# Designing a minibinder for Xrcc1

The target is the DNA-repair protein Xrcc1 N-terminal domain-containing protein from Arachnida.

Target sequence: MPVLKIQHVVSFSSEDKVHKAENLLKPETYRKWKCATPGEKQASVILQLEKASVISSIDIGNENSAFIEVLVARSSDPAPDFHVLLVASSFMTPMDARQGTNLNRVRMFGSDKLSQSYIKEKWDRIKVVCTQPFNKASVQTSIGDAPVSNHSTGKEVHKY

Starting binder: EEYEIEYEYSEEGLEKLEEHIRENYGEELERMFLRMLRAAREGLFDETPEERRERQYFFGALAEDLDEDDDVLYWLDENGRLRRYRRRR

Structure prediction before any mutation:
């Protein structure tokens, strides 16, 4: 059940002192990346894959993002254009976000949910954009897993 | 809870929403909104009715502060038209 390996974090918009973006490199630890400050409306991270690969599925473990978008690029481009691979998808209803309930949700996106324009090409950079416009005060946006794979099932197996 | 359509915003209403998003959430979120709008108009989603409803809630939530009335919800329909709904009690 192969998962594409992430080599390093290229950049991030912010990170918590404990829940750092580098946690995304080791999905087996079940640790999270969180933005630095509660109430941030948007947080993003750019990851470098070890090898340019076809991306045919993405599994995302969310905490407190209302919606998440995934984009792809190539590091060989000196000013890389990011292309939408996963259109911004909901992980919380507006009501749950305002109430601070049902913060955790895992979604699995197979090839049928990804842009058909880009699922046959190889990419080595992934940008994840997490947005929470509904919760104004108290909860940091985070993701726990962002495994991507080609031609195989996502691996968010888990501890249900 | 039930919703009634009070009126349908035109192209001018969509321009107001775009400006509202940029002013309150920043250019990055506005660009995300525009990418989603383009995808919807070009029929690039292969979505179930439930997935469509979730995407519509996403657009409505971005419009939330455009109108200070908590009983109002804005949804972007599958044709790219902004619709305004009022919650009934």
């Amino acid at each position: 059940m192969p998962v594409l390996k992430i080599q390093h974090v290229v950049s991030f918009s912010s990170e918590d002192k404990v829940h750092k973006a580098e946690n995304l490199l080791k999905p087996e630890t079940y640790r999270k990346w969180k933005c630095a400050t509660p109430g941030e409306k948007q947080a993003s991270v750019i990851l470098q894959l070890e090898k340019a690969s076809v991306i045919s599925s993405i599994d995302i473990g969310n905490e407190n993002s209302a919606f998440i978008e995934v984009l792809v690029a190539r590091s060989s481009d000196p000013a890389p254009d990011f292309h939408v691979l996963l259109v911004a998808s909901s992980f919380m209803t507006p009501m749950d976000a305002r109430q601070g309930t049902n913060l955790n949700r895992v979604r699995m996106f197979g090839s049928d949910k990804l842009s058909q324009s880009y699922i046959k090409e190889k990419w080595d950079r992934i940008k994840v954009v997490c947005t929470q416009p509904f919760n104004k005060a108290s909860v940091q946006t985070s993701i726990g897993d962002a495994p991507v794979s080609n031609h195989s099932t996502g691996k968010e197996v888990h501890k249900y | 809870e039930e919703y009634e359509i009070e009126y349908e915003y035109s192209e001018e209403g969509l321009e107001k929403l775009e400006e509202h998003i940029r002013e309150n959430y920043g250019e990055e979120l506005e660009r995300m909104f525009l990418r989603m709008l383009r995808a919807a108009r070009e029929g690039l989603f292969d979505e179930t009715p439930e997935e469509r409803r979730e995407r519509q809630y996403f657009f409505g939530a971005l419009a939330e502060d455009l109108d200070e009335d908590d009983d109002v919800l804005y949804w972007l329909d599958e044709n790219g038209r902004l619709r305004r709904y009022r919650r009934r009690r």

All structures and outcomes here are computed predictions, untested by experiment.

## Helix 3 and target F67

What does F to Q at position 58 do, where the binder's ring rests against target F67?

Prediction: The mutation is predicted to strengthen binding, and this mutant becomes the reference. Q58 keeps that contact and adds target S90 and P94, perhaps because a flexible side chain reaches them more easily.

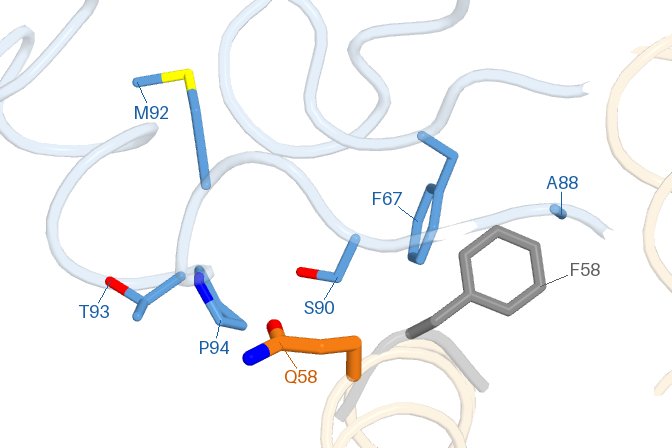
F to Q at position 58 (old side chain gray, new orange), with target F67, S90 and P94 in blue. Here and below, any dashes link polar atoms that lie close in one sampled model; a bond that most other predictions lack is treated as absent in the text.

## Helix 2 and target E69

Binder R35 forms a salt bridge with target E69 and touches target V84. What follows from R to V at position 35?

Prediction: Predicted affinity is much lower, and the reference stands. No reliable binding pose emerges, plausibly because short, neutral valine cannot pair with the acid.

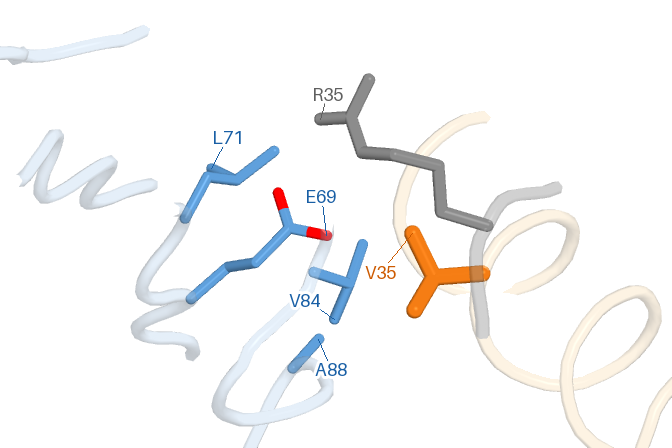
R to V at position 35, overlaid on the earlier pose near target E69 and V84.

How does R to E at position 35 fare, against the same target residues?

Prediction: The calculation strongly disfavors it, so R35 stays. The binder's placement is uncertain, but an acid facing target E69 would probably be repelled.

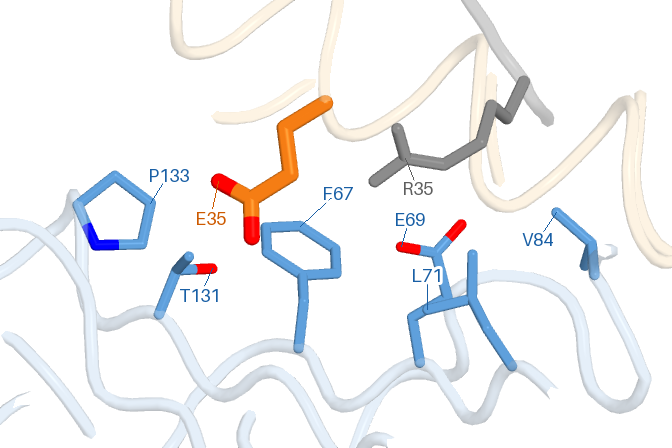
R to E at position 35, overlaid on the earlier pose near target E69 and L71.

## The helices and the loop between them

Binder L29 touches target T131 and P133, D46 grazes target D112 and K113, and Q58 meets target F67, S90 and P94. What comes of L to M at position 29, D to N at position 46 and Q to F at position 58?

Prediction: Predicted affinity is higher, and all three mutations carry forward. M29 keeps leucine's partners, N46 makes a backbone hydrogen bond to target K113, and F58 lies against target F67, P133 and F134. The new bond may anchor the loop, though no mutation can be credited separately.

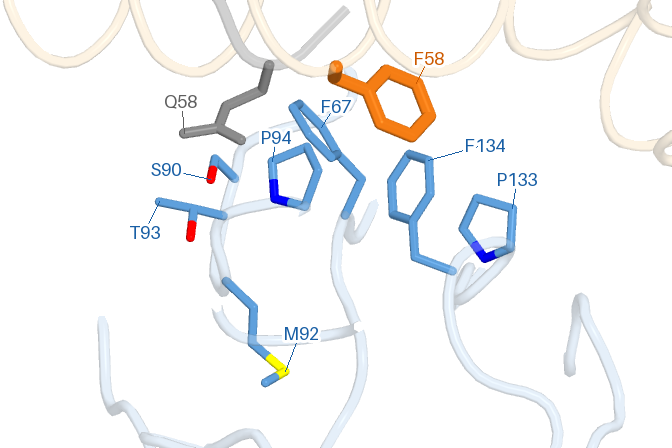
Q to F at position 58, beside target F67, P133 and F134.

Binder R35 pairs with target E69, M36 touches target F67, V87 and A88, and F45 covers target V84, V87, L114 and S115. What about R to L at position 35, M to R at position 36 and F to G at position 45?

Prediction: This set is predicted to weaken binding greatly and is dropped. The binder shifts: L35 retains only target V84, R36 touches target V87 and hydrogen-bonds to the backbone of target A88, and G45 has no lasting partner. Losing both a salt bridge and aromatic packing is a likely cause.

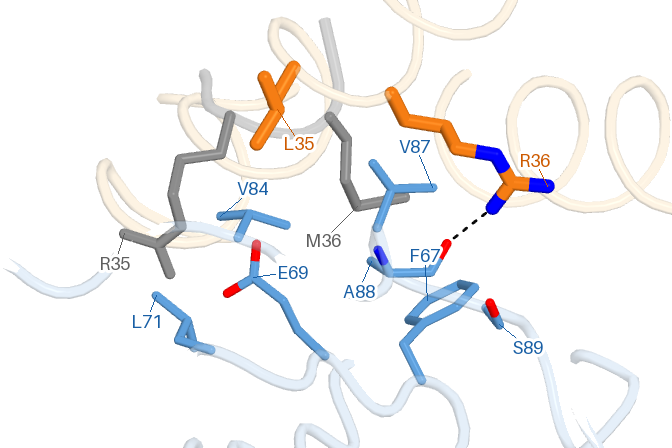
R to L at position 35 and M to R at position 36, near target E69, V84 and A88.

Binder E28 touches target Q42, R55 brushes target F67, and F58 meets target F67, P133 and F134. How do E to F at position 28, R to G at position 55 and F to V at position 58 combine?

Prediction: The mutant is heavily disfavored by the calculation and set aside. There is no dependable pose to interpret, although glycine may destabilize helix 3.

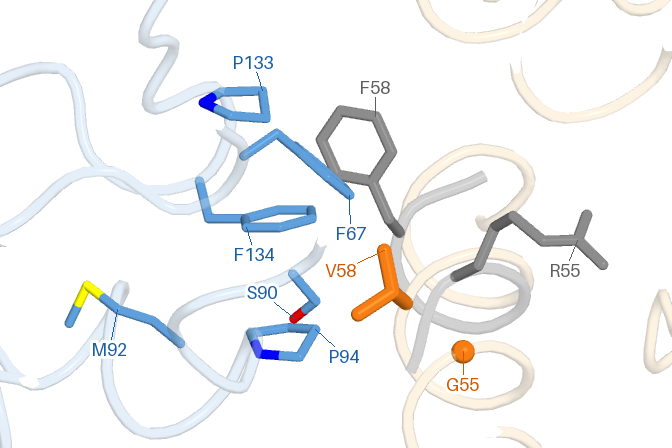
F to V at position 58 and R to G at position 55, near target F67 and F134.

Binder Y57 rests on target P94, while binder I5 and D65 lack steady partners. What happens with I to L at position 5, Y to E at position 57 and D to E at position 65?

Prediction: The calculation favors this mutant, making it the reference. L5 remains out of contact, E57 still meets target P94, and E65 grazes target F134. These contacts do not explain the gain.

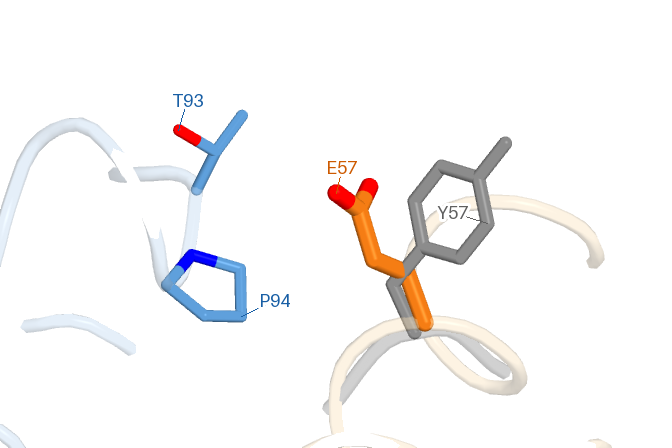
Y to E at position 57, beside target T93 and P94.

Binder M29 touches target K41, T131 and P133, F45 covers target V84 through V87, L114 and S115, and F58 meets target F67, P133 and F134. What of M to T at position 29, F to K at position 45 and F to I at position 58?

Prediction: Predicted affinity falls sharply, leaving the reference unchanged. The binder cannot be placed with confidence. Polar side chains on largely nonpolar patches may be responsible, but the three effects cannot be separated.

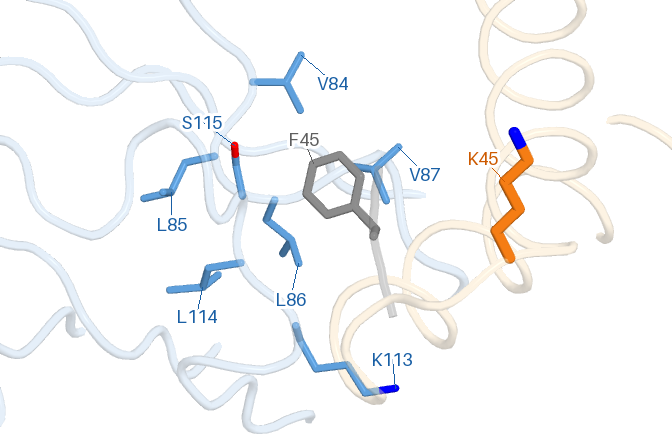
F to K at position 45, overlaid on the earlier pose near target V87 and L114.

Binder E28 touches target Q42 and pairs with target K127, while binder F58 and L62 share target P133 and F134. What results from E to L at position 28, F to Y at position 58 and L to I at position 62?

Prediction: Much weaker binding is predicted, and none is kept. L28 contacts target Q42 but loses the salt bridge, Y58 meets target A66, F67 and P133, and I62 only skims its partners. The missing charge pair and looser packing on target F134 may both matter.

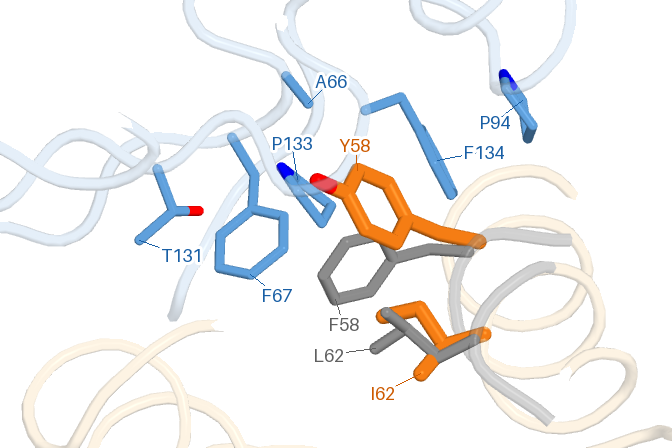
F to Y at position 58 and L to I at position 62, near target F67, P133 and F134.

Binder E28 and R35 pair with target K127 and E69 respectively, and binder E57 touches target P94. How about E to V at position 28, R to G at position 35 and E to V at position 57?

Prediction: Predicted affinity is lower, so the reference holds. V28 and V57 still touch target Q42 and P94, while G35 grazes target V87. Both salt bridges vanish, though binder R31 now pairs with target E69, possibly cushioning the loss.

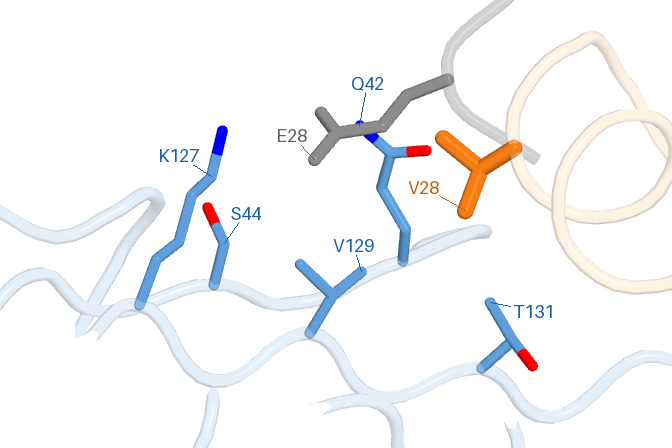
E to V at position 28, near target Q42 and K127.

Binder E18 has no steady partner, Y25 touches target K41 and P133, and F58 meets target F67, P133 and F134. What do E to R at position 18, Y to V at position 25 and F to I at position 58 do?

Prediction: Together they are predicted to strengthen binding, and they enter the reference. R18 stays out of contact, V25 keeps tyrosine's partners, and I58 fits against target A66, F67, P94 and F134. Binder E28 and M29 gain backbone hydrogen bonds to target Q42, suggesting that helix 2 sits more snugly.

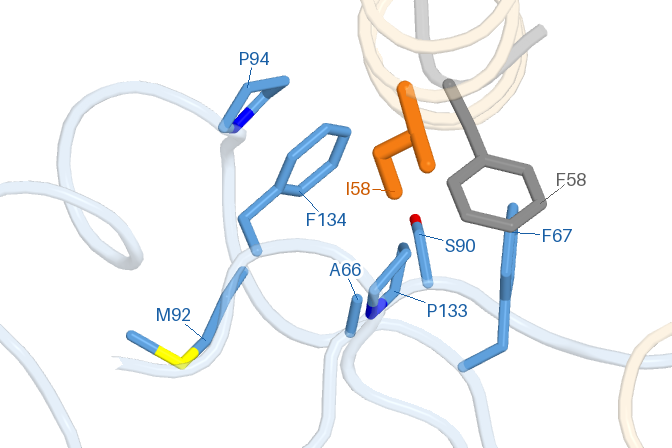
F to I at position 58, among target A66, F67, P94 and F134.

## The interface center and its surroundings

Binder S10 lies in a loop without steady target contact. Does S to D at position 10 matter?

Prediction: Predicted affinity is about the same, and S10 stays. D10 also lacks a partner, which probably explains the indifference.

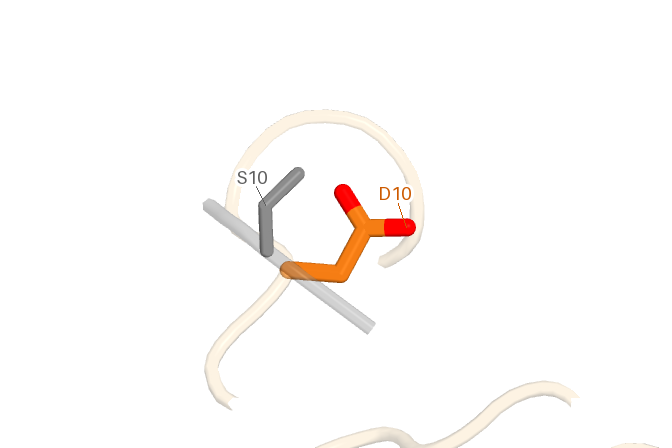
S to D at position 10, with no target residue close enough to draw.

Binder M32 lies against target F67, E69, A88, V129 and T131. What does M to Q at position 32 change?

Prediction: The calculation shows no clear preference, so M32 remains. Q32 hydrogen-bonds to target E69 and T131 but leaves target F67 and V129. Polar bonds seem to offset the lost packing.

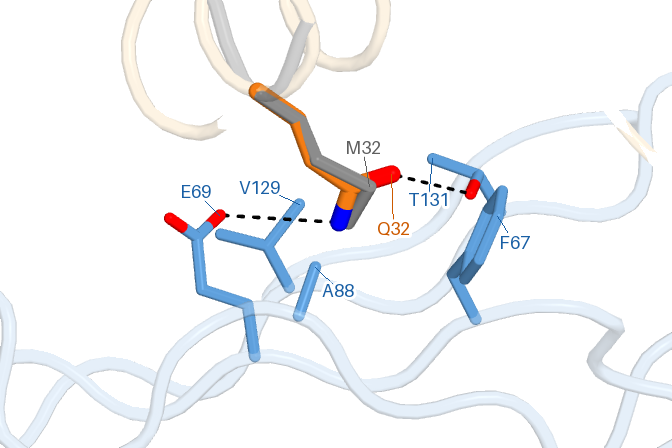
M to Q at position 32, near target F67, E69 and T131.

Binder A63 in helix 3 has no lasting target contact. What follows from A to L at position 63?

Prediction: The mutation is favored by the calculation and joins the reference. L63 has no steady partner either, but target R98 gains a backbone hydrogen bond with binder A61 and a salt bridge with binder E65. The effect may be indirect, through how helix 3 settles.

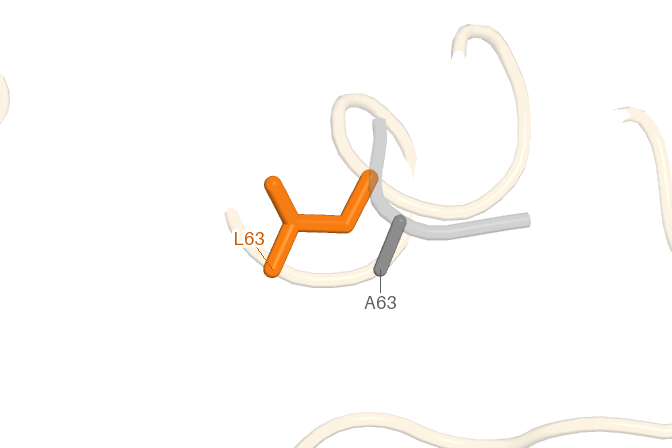
A to L at position 63, with no target residue close enough to draw.

Binder I58 touches target A66, F67, P94 and F134. How does I to F at position 58 fare alone?

Prediction: It is predicted to weaken binding, so I58 stays. F58 trades target P94 for P133, and binder M29 and M32 lose target F67. Glutamine and isoleucine each beat phenylalanine in single comparisons and each reach target P94, hinting that fit matters more here than bulk.

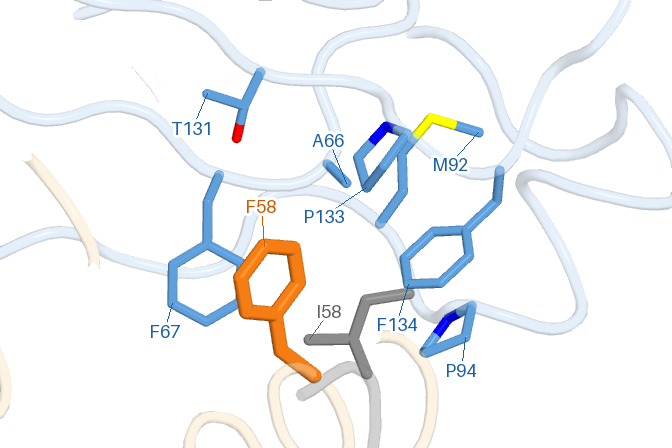
I to F at position 58, among target F67, P94 and P133.

Binder E28 hydrogen-bonds to target Q42 and S44, touches target V129 and pairs with target K127. What about E to R at position 28?

Prediction: Predicted affinity is far lower, and E28 is retained. No trustworthy pose appears, plausibly because arginine repels target K127.

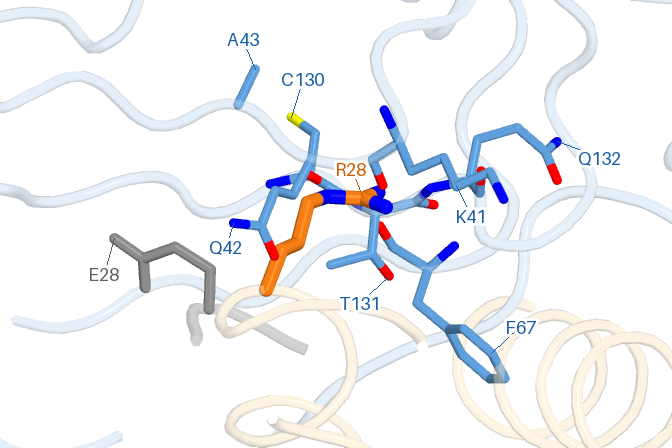
E to R at position 28, overlaid on the earlier pose near target K41, Q42 and T131.

Binder F45 now rests on target V87. What does F to Q at position 45 do?

Prediction: It is strongly disfavored by the calculation and discarded. Q45 leaves target V87 and merely brushes target Q116, suggesting that this loop needs a nonpolar anchor.

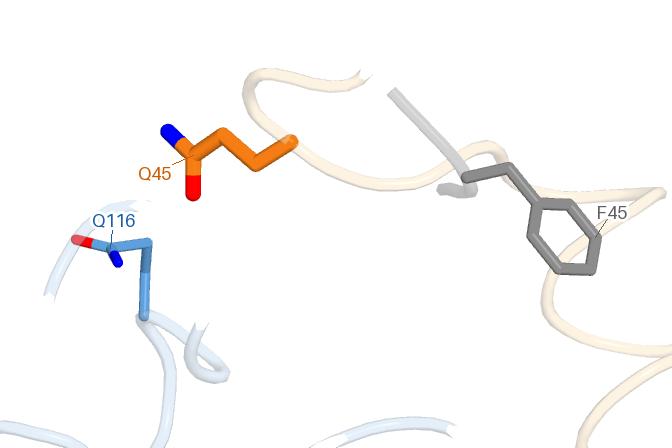
F to Q at position 45 near target Q116, with the old binder overlaid on the new pose.

## The whole interface

The best design is the reference that acquired L63, with predicted affinity far above that of the start. It also carries L5, R18, V25, M29, N46, E57, I58 and E65.

Final binder: EEYELEYEYSEEGLEKLREHIRENVGEEMERMFLRMLRAAREGLFNETPEERRERQEIFGALLEELDEDDDVLYWLDENGRLRRYRRRR

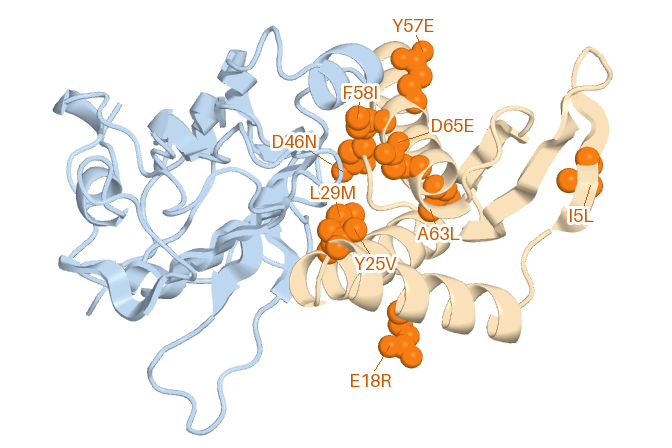
The final complex, with the target pale blue, the binder pale orange and changed side chains as orange spheres.

The predictions favor complementary charges on helix 2: an acid at binder position 28 facing target K127, and arginine at 35 facing target E69. Between them, binder M29 and M32 cover target F67 and T131, although glutamine serves about as well at 32.

They also favor phenylalanine at binder position 45 against target V87, and isoleucine over phenylalanine at 58, among target F67, P94 and F134. Leucine is preferred to alanine at 63, apparently indirectly. The changes to avoid, by these calculations, are reversing the charge at 28 or 35, removing the arginine at 35, and making position 45 polar.